Engineer: The site centres on a valine in one of the target's helices, which the antibody meets with both backbone and side chains. The target is a bacterial Hpt domain-containing protein: MDFSVPAQRLGLEIEEYIDLIELFLETSETDISGMEKAAVVSDYAALAERSHSLKGSSGNLGLNEIYEKAKQIEANARNNSLEGLDNLLLHIKQQVVAITDSVKAQA

The starting Fv, heavy chain (HC) and light chain (LC), is: VH: DVQLQESGPGLVKPSQSLSLTCSVTGYSGNIVVLLNWIRQFPGNKLEWMGYIYSLGTISYNPSLKNRVSITRDTSKNQFFLKLNSVTAEDTARYYCTRQARGEEYWGQGTLVTVSA VL: DIVMTQSQKFMSTSVGDRVSITCKASQNVGRYLAWYQQKPGQSPKLLIYSATNRRTGVPDRFTGSGSGTDFTLTINNMKSEDLADYFCQQQYSNSFTFGAGTKLELK

Computed backbone of the complex, before any changes:
Amino acid sequence: MDFSVPAQRLGLEIEEYIDLIELFLETSETDISGMEKAAVVSDYAALAERSHSLKGSSGNLGLNEIYEKAKQIEANARNNSLEGLDNLLLHIKQQVVAITDSVKAQA
Amino acid sequence: DVQLQESGPGLVKPSQSLSLTCSVTGYSGNIVVLLNWIRQFPGNKLEWMGYIYSLGTISYNPSLKNRVSITRDTSKNQFFLKLNSVTAEDTARYYCTRQARGEEYWGQGTLVTVSA
Amino acid sequence: DIVMTQSQKFMSTSVGDRVSITCKASQNVGRYLAWYQQKPGQSPKLLIYSATNRRTGVPDRFTGSGSGTDFTLTINNMKSEDLADYFCQQQYSNSFTFGAGTKLELK
């Protein structure tokens, strides 16, 4: 993943952007785990709250694929729907892995 | 209709590993699923051993985490328990369970006796 | 670990009675509390999830209540088929824990 484009759009040095990405990776693990927990008991309010948090943090960093999927999960949760949740979460998890690998490659 | 069946050896010697398979049938697709291993001791005490989510997130009972591992084979709709270094205190009925969307299914359980 | 305490190991009751079984968590578990029924020779069965939600097919004489640390399973108009062991379990943390159980017996 090329971090230079989103860093430039935010007016950040690439090292500053990577520091924010590392923080994002820590908090996204909690949000994803919370979404899985909420899903198994159909806690739509908790699902909406966790996905809203991930939407905000990913959006602030220009992580558009994660942002759009978190937005969809939030919209579905607010309509009491788990439609497509496993596929949306799988894609988010795959993106988080790809970001993690990109951070490691730049160290 | 979802059904779970535990399988594995009923007798294990102390210091060896206990290995169990949970086979899941009749499932509906494409939802977030939580799979657990739970055991019940003589005297009816229940102990949660660990879980794996359908998307791979794992957690173990801290009292067991150095001895326990849970894995899955998604192509066969199976998940597995391995418990290392067993003692007589690991004698229990072992259950697998599946949780999704406020529903929960249990297998019949399989008795595992740890004895010399 | 979060300790789940069912203070009464045994409860004596009669057919037709209202029975309340309690469960106390050592920490706030929100609404992530399940109740199980187990009859001799059978696997445990889920009765209540998320503290108050009856599983499909559970008779409405079973009612779950509480949140946070104090939870109650109430059986109105107790029937002979309700004689069983009852367990609570928290599903809030990443390490689920059960109560020790309450055995419901005829007086």

How should I read the results?

Analyst: All structures and binding outcomes here are computed, and none is measured. Numbering is sequential along each chain. Binder residues carry HC or LC, and the rest, like that valine, Val40, are the target's. Each candidate is compared with the template, the best design so far.

Engineer: LC Asn94 in CDR-L3 only grazes Ser33 and Lys37. What does N94S do?

Analyst: Predicted binding is essentially unchanged, so the template stays. The serine finds no steady partner, but there was probably little to lose.

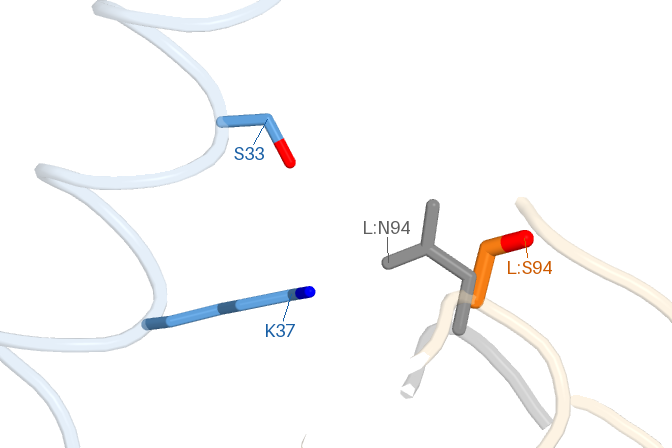
LC N94S near Ser33 and Lys37, with the old side chain gray, the new one orange and target residues blue. The close-ups each come from a single predicted structure, whose polar contacts are dashed; the text counts only contacts that most of the models share.

Engineer: What about HC L55F with LC S50D? HC Leu55 in CDR-H2 rests on Leu89, Leu90 and Lys93, while LC Ser50 in CDR-L2 brushes Val41.

Analyst: The pair is predicted to impair binding severely, and no reliable pose emerges. The ring may crowd its patch, or Asp43 may repel the aspartate, but the effects can't be separated.

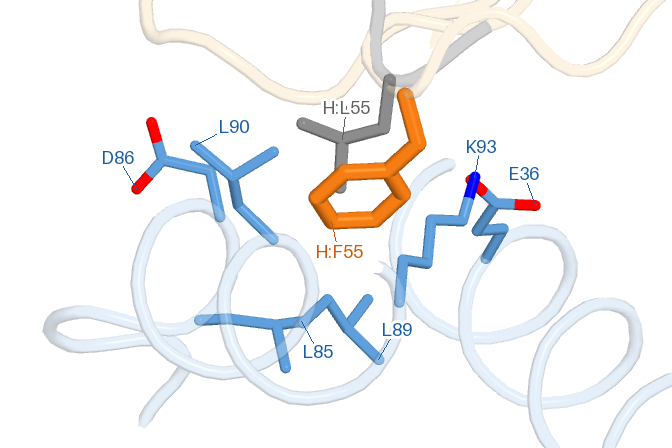
HC L55F laid onto the template's pose, near Leu89, Leu90 and Lys93.

Engineer: And HC Y53L with LC S50Y? HC Tyr53 in CDR-H2 lies against Glu36 and Val40, and LC Ser50 has that faint Val41 contact.

Analyst: Together they are predicted to improve binding, and both enter the template. HC Leu53 packs against Ser33, Glu36 and Lys37. LC Tyr50 covers Val41 and Asp43, hydrogen-bonding to the latter, and the HC Leu55 backbone gains a bond to Glu36. A ring tipped with a hydroxyl plausibly suits a valine beside an acid, though neither swap can take sole credit.

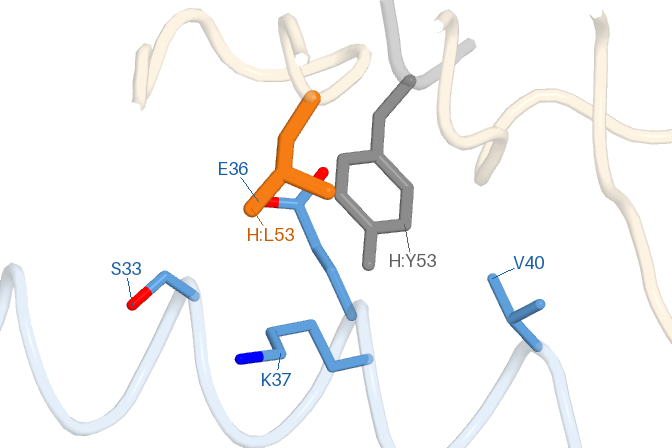
HC Y53L with Ser33, Glu36, Lys37 and Val40.

Engineer: HC Thr57 in CDR-H2 now touches Ser33. How does T57V fare?

Analyst: It makes no real difference to predicted binding and isn't kept. Valine touches Ser33 and Glu29, suggesting the hydroxyl is dispensable.

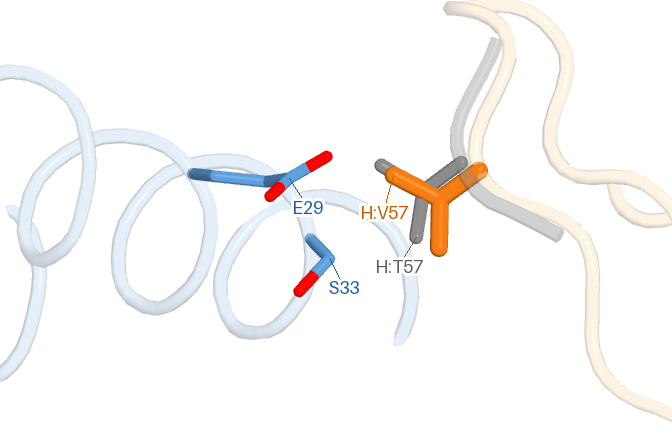
HC T57V beside Glu29 and Ser33.

Engineer: LC Tyr32 in CDR-L1 packs against Val41 and Asp43, with a hydrogen bond to Asp43. What happens with Y32W?

Analyst: That is predicted to impair binding, so tyrosine stays. Tryptophan lies against Lys37, Ala38 and Val41 but loses Asp43. The extra surface apparently can't replace the hydrogen bond.

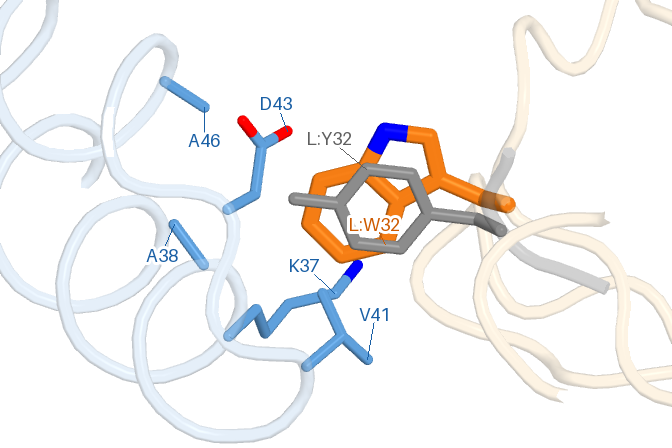
LC Y32W among Lys37, Ala38, Val41 and Asp43.

Engineer: HC Leu53 sits on Ser33, Glu36 and Lys37. What about L53E?

Analyst: The swap is predicted to impair binding sharply and is dropped. Glutamate forms a salt bridge with Lys93 but lands close to Glu36, and HC Leu55 loses Glu36 and Leu89. Repulsion and lost packing probably outweigh the bridge.

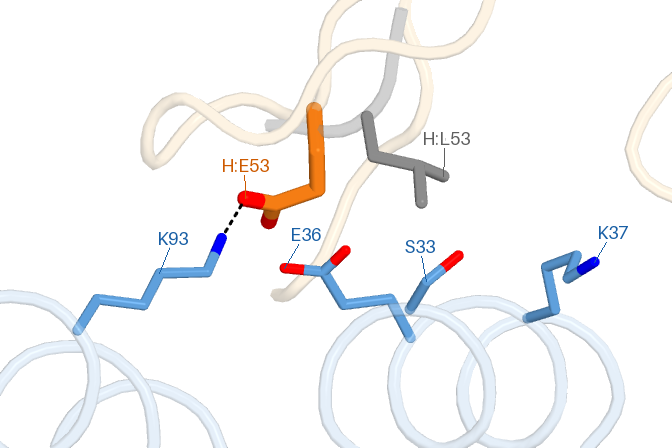
HC L53E with Ser33, Glu36, Lys37 and Lys93.

Engineer: And T57E, where HC Thr57 meets Ser33?

Analyst: Predicted binding holds level, and the template stands. Glutamate still touches Ser33, and the HC Val32 backbone gains a bond to Asp86. Position 57 looks tolerant.

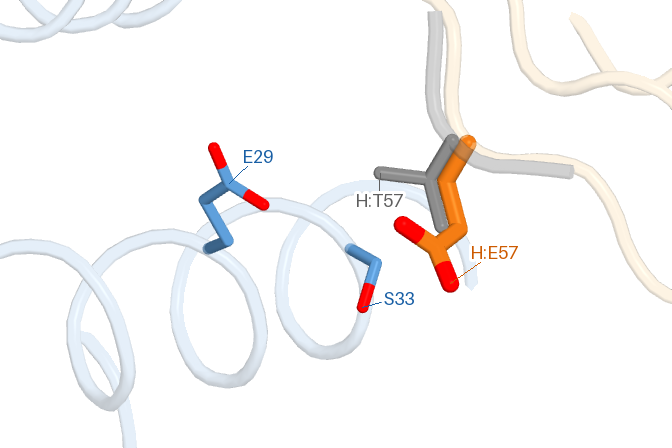
HC T57E near Glu29 and Ser33.

Engineer: HC Leu55 packs against Glu36, Leu89 and Lys93, and its backbone bonds to Glu36. What does L55K do?

Analyst: It is predicted to impair binding greatly, so leucine remains. There is no trustworthy pose to inspect, but a positive charge probably sits poorly between Leu89 and Lys93.

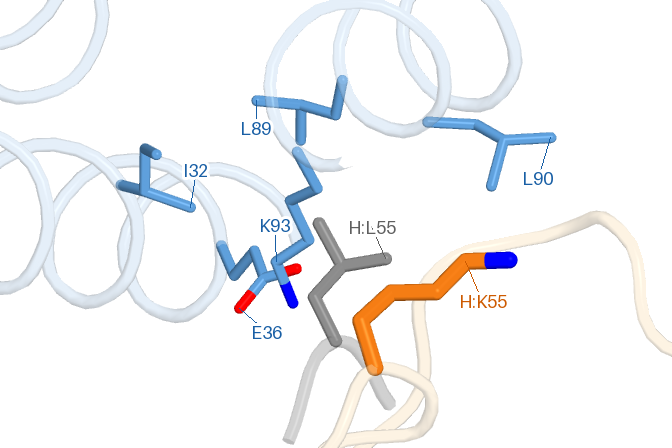
HC L55K near Glu36, Leu89, Leu90 and Lys93.

Engineer: HC Arg101 in CDR-H3 has a backbone-to-backbone bond with Val40, packing against Leu82 and a salt bridge to Asp86. What about R101E?

Analyst: The reversal is predicted to improve binding and joins the template. The bridge goes, but the Val40 and Leu82 contacts survive. HC Val32 regains Ala39 and Leu85, and HC Leu34 regains Val40, while HC Ile31 leaves Asp86. CDR-H1 may settle better on the nonpolar surface, though the same gains accompanied L53E, so contacts don't fully explain this.

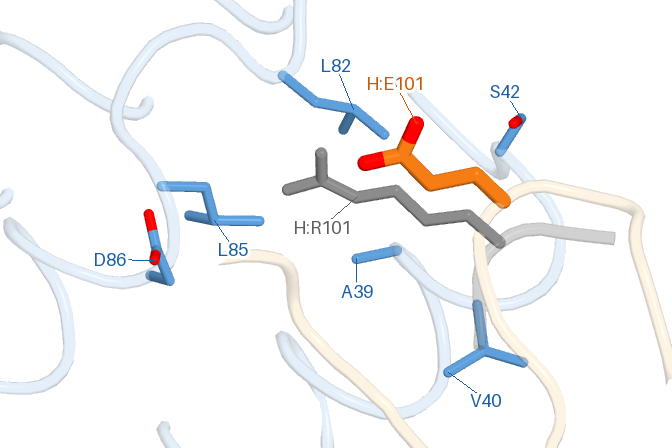
HC R101E with Val40, Leu82 and Asp86.

Engineer: HC Val32 in CDR-H1 nestles among Glu36, Ala39, Leu85 and Asp86. How does V32I compare?

Analyst: Binding is predicted to stay about the same, and valine is retained. Isoleucine meets the same residues, so its extra carbon seems to fit without adding much.

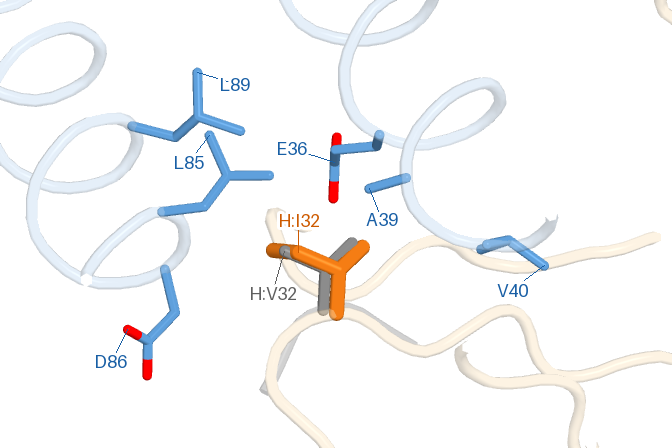
HC V32I among Glu36, Ala39, Leu85 and Asp86.

Engineer: Take LC Y50T with LC N94Q. LC Tyr50 holds Val41 and Asp43, and LC Asn94 now hydrogen-bonds to Lys37.

Analyst: This candidate is predicted to impair binding heavily, and neither swap is kept. Threonine reaches Val41 but not Asp43, and glutamine only skims Ser33 and Lys37. Both hydrogen bonds vanish and HC Leu53 loses packing, so the cost may be shared.

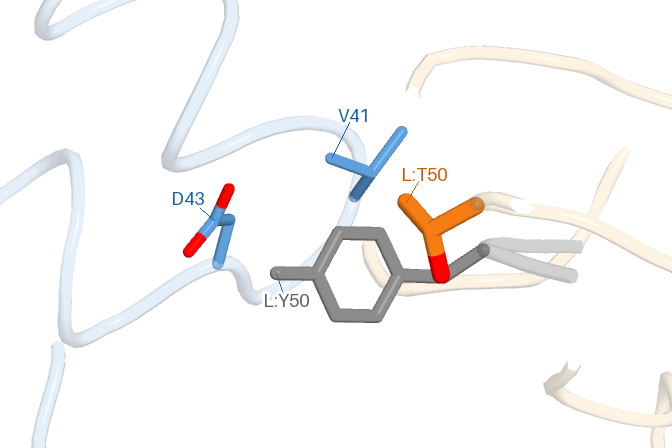
LC Y50T beside Val41 and Asp43.

Engineer: What if HC Leu53, against Ser33, Glu36 and Lys37, takes the swap L53N?

Analyst: It is predicted to impair binding badly, leaving the template as it is. Asparagine hydrogen-bonds to Glu36, but leucine's packing disappears, as do the backbone bonds from HC Ser54 and HC Leu55 to Glu36. Alongside L53E, this suggests that nonpolar packing here helps seat the loop.

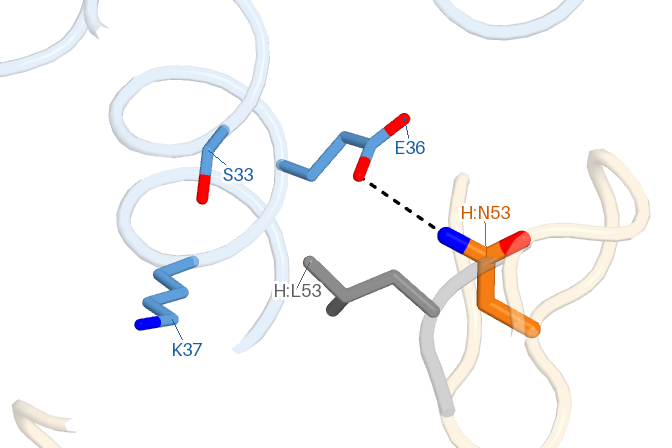
HC L53N with Ser33, Glu36 and Lys37.

Engineer: HC Ser54 in CDR-H2 bonds to Glu36 through its backbone. What does S54Y do?

Analyst: Tyrosine is predicted to improve binding and goes into the template. It keeps that bond, packs against Asp86 and hydrogen-bonds to the Asp86 backbone. Reaching a second helix probably outweighs HC Leu53's lost contact with Lys37.

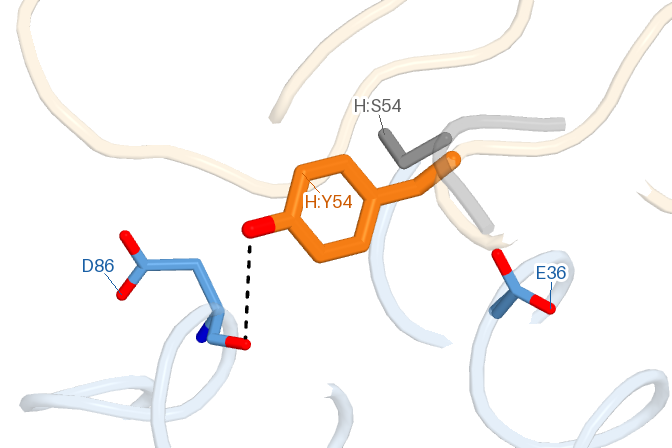
HC S54Y with Glu36 and Asp86.

Engineer: And HC G102W with LC S93A? HC Gly102 in CDR-H3 pairs with the Val40 backbone, and the LC Ser93 backbone in CDR-L3 bonds to Lys37.

Analyst: They are predicted to impair binding drastically, and both are dropped. No dependable pose results. Tryptophan may be too bulky so near the target's backbone, but the alanine can't be cleared.

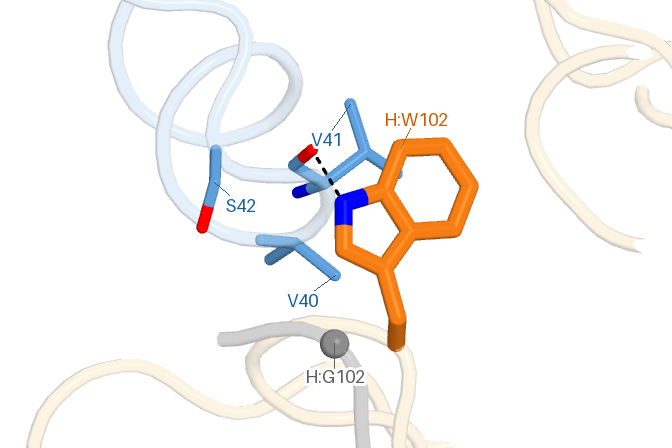
HC G102W near Val40, Val41 and Ser42.

Engineer: What about Y32E, where LC Tyr32 holds Val41 and Asp43?

Analyst: Glutamate is predicted to impair binding severely, so tyrosine stays. The pose is uncertain, but the swap presumably removes cover from Val41 and sets an acid beside Asp43.

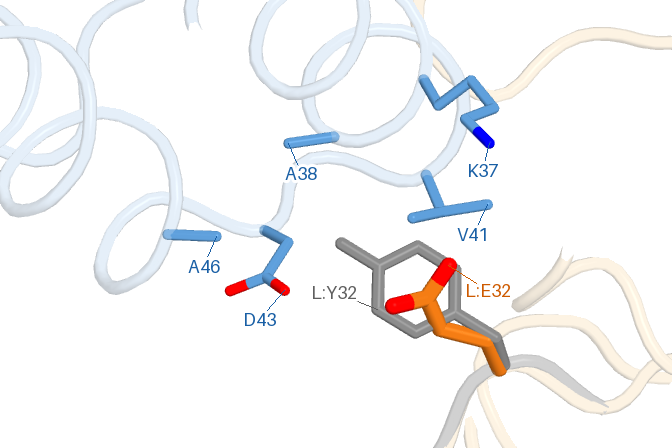
LC Y32E laid onto the template's pose, near Val41 and Asp43.

Engineer: Consider HC G102L with LC Y50N. HC Gly102 has its Val40 backbone bond, and LC Tyr50 its contacts with Val41 and Asp43.

Analyst: The combination is predicted to impair binding greatly and isn't adopted. Leucine keeps the bond and adds Val41 and Ser42. Asparagine loses Asp43 and hardly reaches Val41, which framework residue LC Tyr49 also releases. Losing the ring could explain this, as could crowding by leucine.

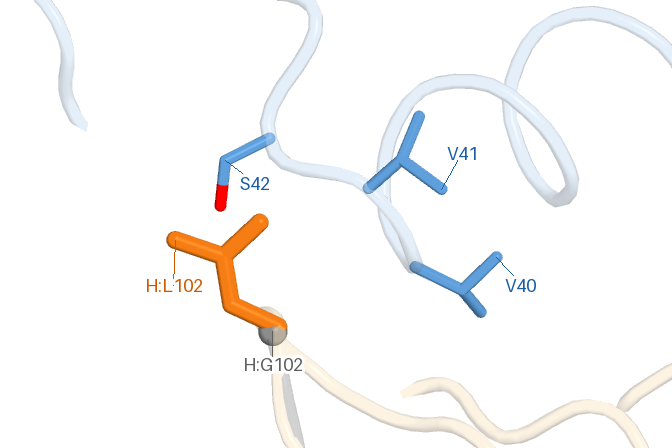
HC G102L with Val40, Val41 and Ser42.

Engineer: Which design comes out best overall?

Analyst: The template carrying HC Y53L, S54Y and R101E with LC S50Y. It is predicted to bind far better than the start, with a confidently modelled interface: VH: DVQLQESGPGLVKPSQSLSLTCSVTGYSGNIVVLLNWIRQFPGNKLEWMGYILYLGTISYNPSLKNRVSITRDTSKNQFFLKLNSVTAEDTARYYCTRQAEGEEYWGQGTLVTVSA VL: DIVMTQSQKFMSTSVGDRVSITCKASQNVGRYLAWYQQKPGQSPKLLIYYATNRRTGVPDRFTGSGSGTDFTLTINNMKSEDLADYFCQQQYSNSFTFGAGTKLELK

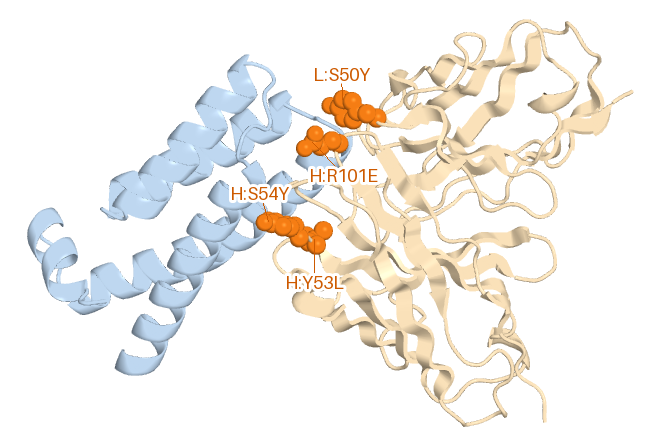
The final complex, target pale blue and binder pale orange, with changed side chains as orange spheres.

Engineer: So what does this target want from a binder?

Analyst: The predictions favor backbone bonds to Val40 from HC positions 101 and 102, with glutamate preferred over arginine at 101. Glycine is the cautious choice at 102, though its replacements only appear in paired swaps.

They favor leucines at HC 53 and 55 around Glu36 and Leu89, tyrosine at HC 54 reaching Asp86, and valine or isoleucine at HC 32. Tyrosines at LC 32 and 50 cover Val41 and bond to Asp43, while CDR-L3 holds Lys37. HC 57 is flexible in its choice of side chain.

They disfavor glutamate or asparagine at HC 53, lysine at HC 55, and swaps that give up the tyrosine bonds to Asp43.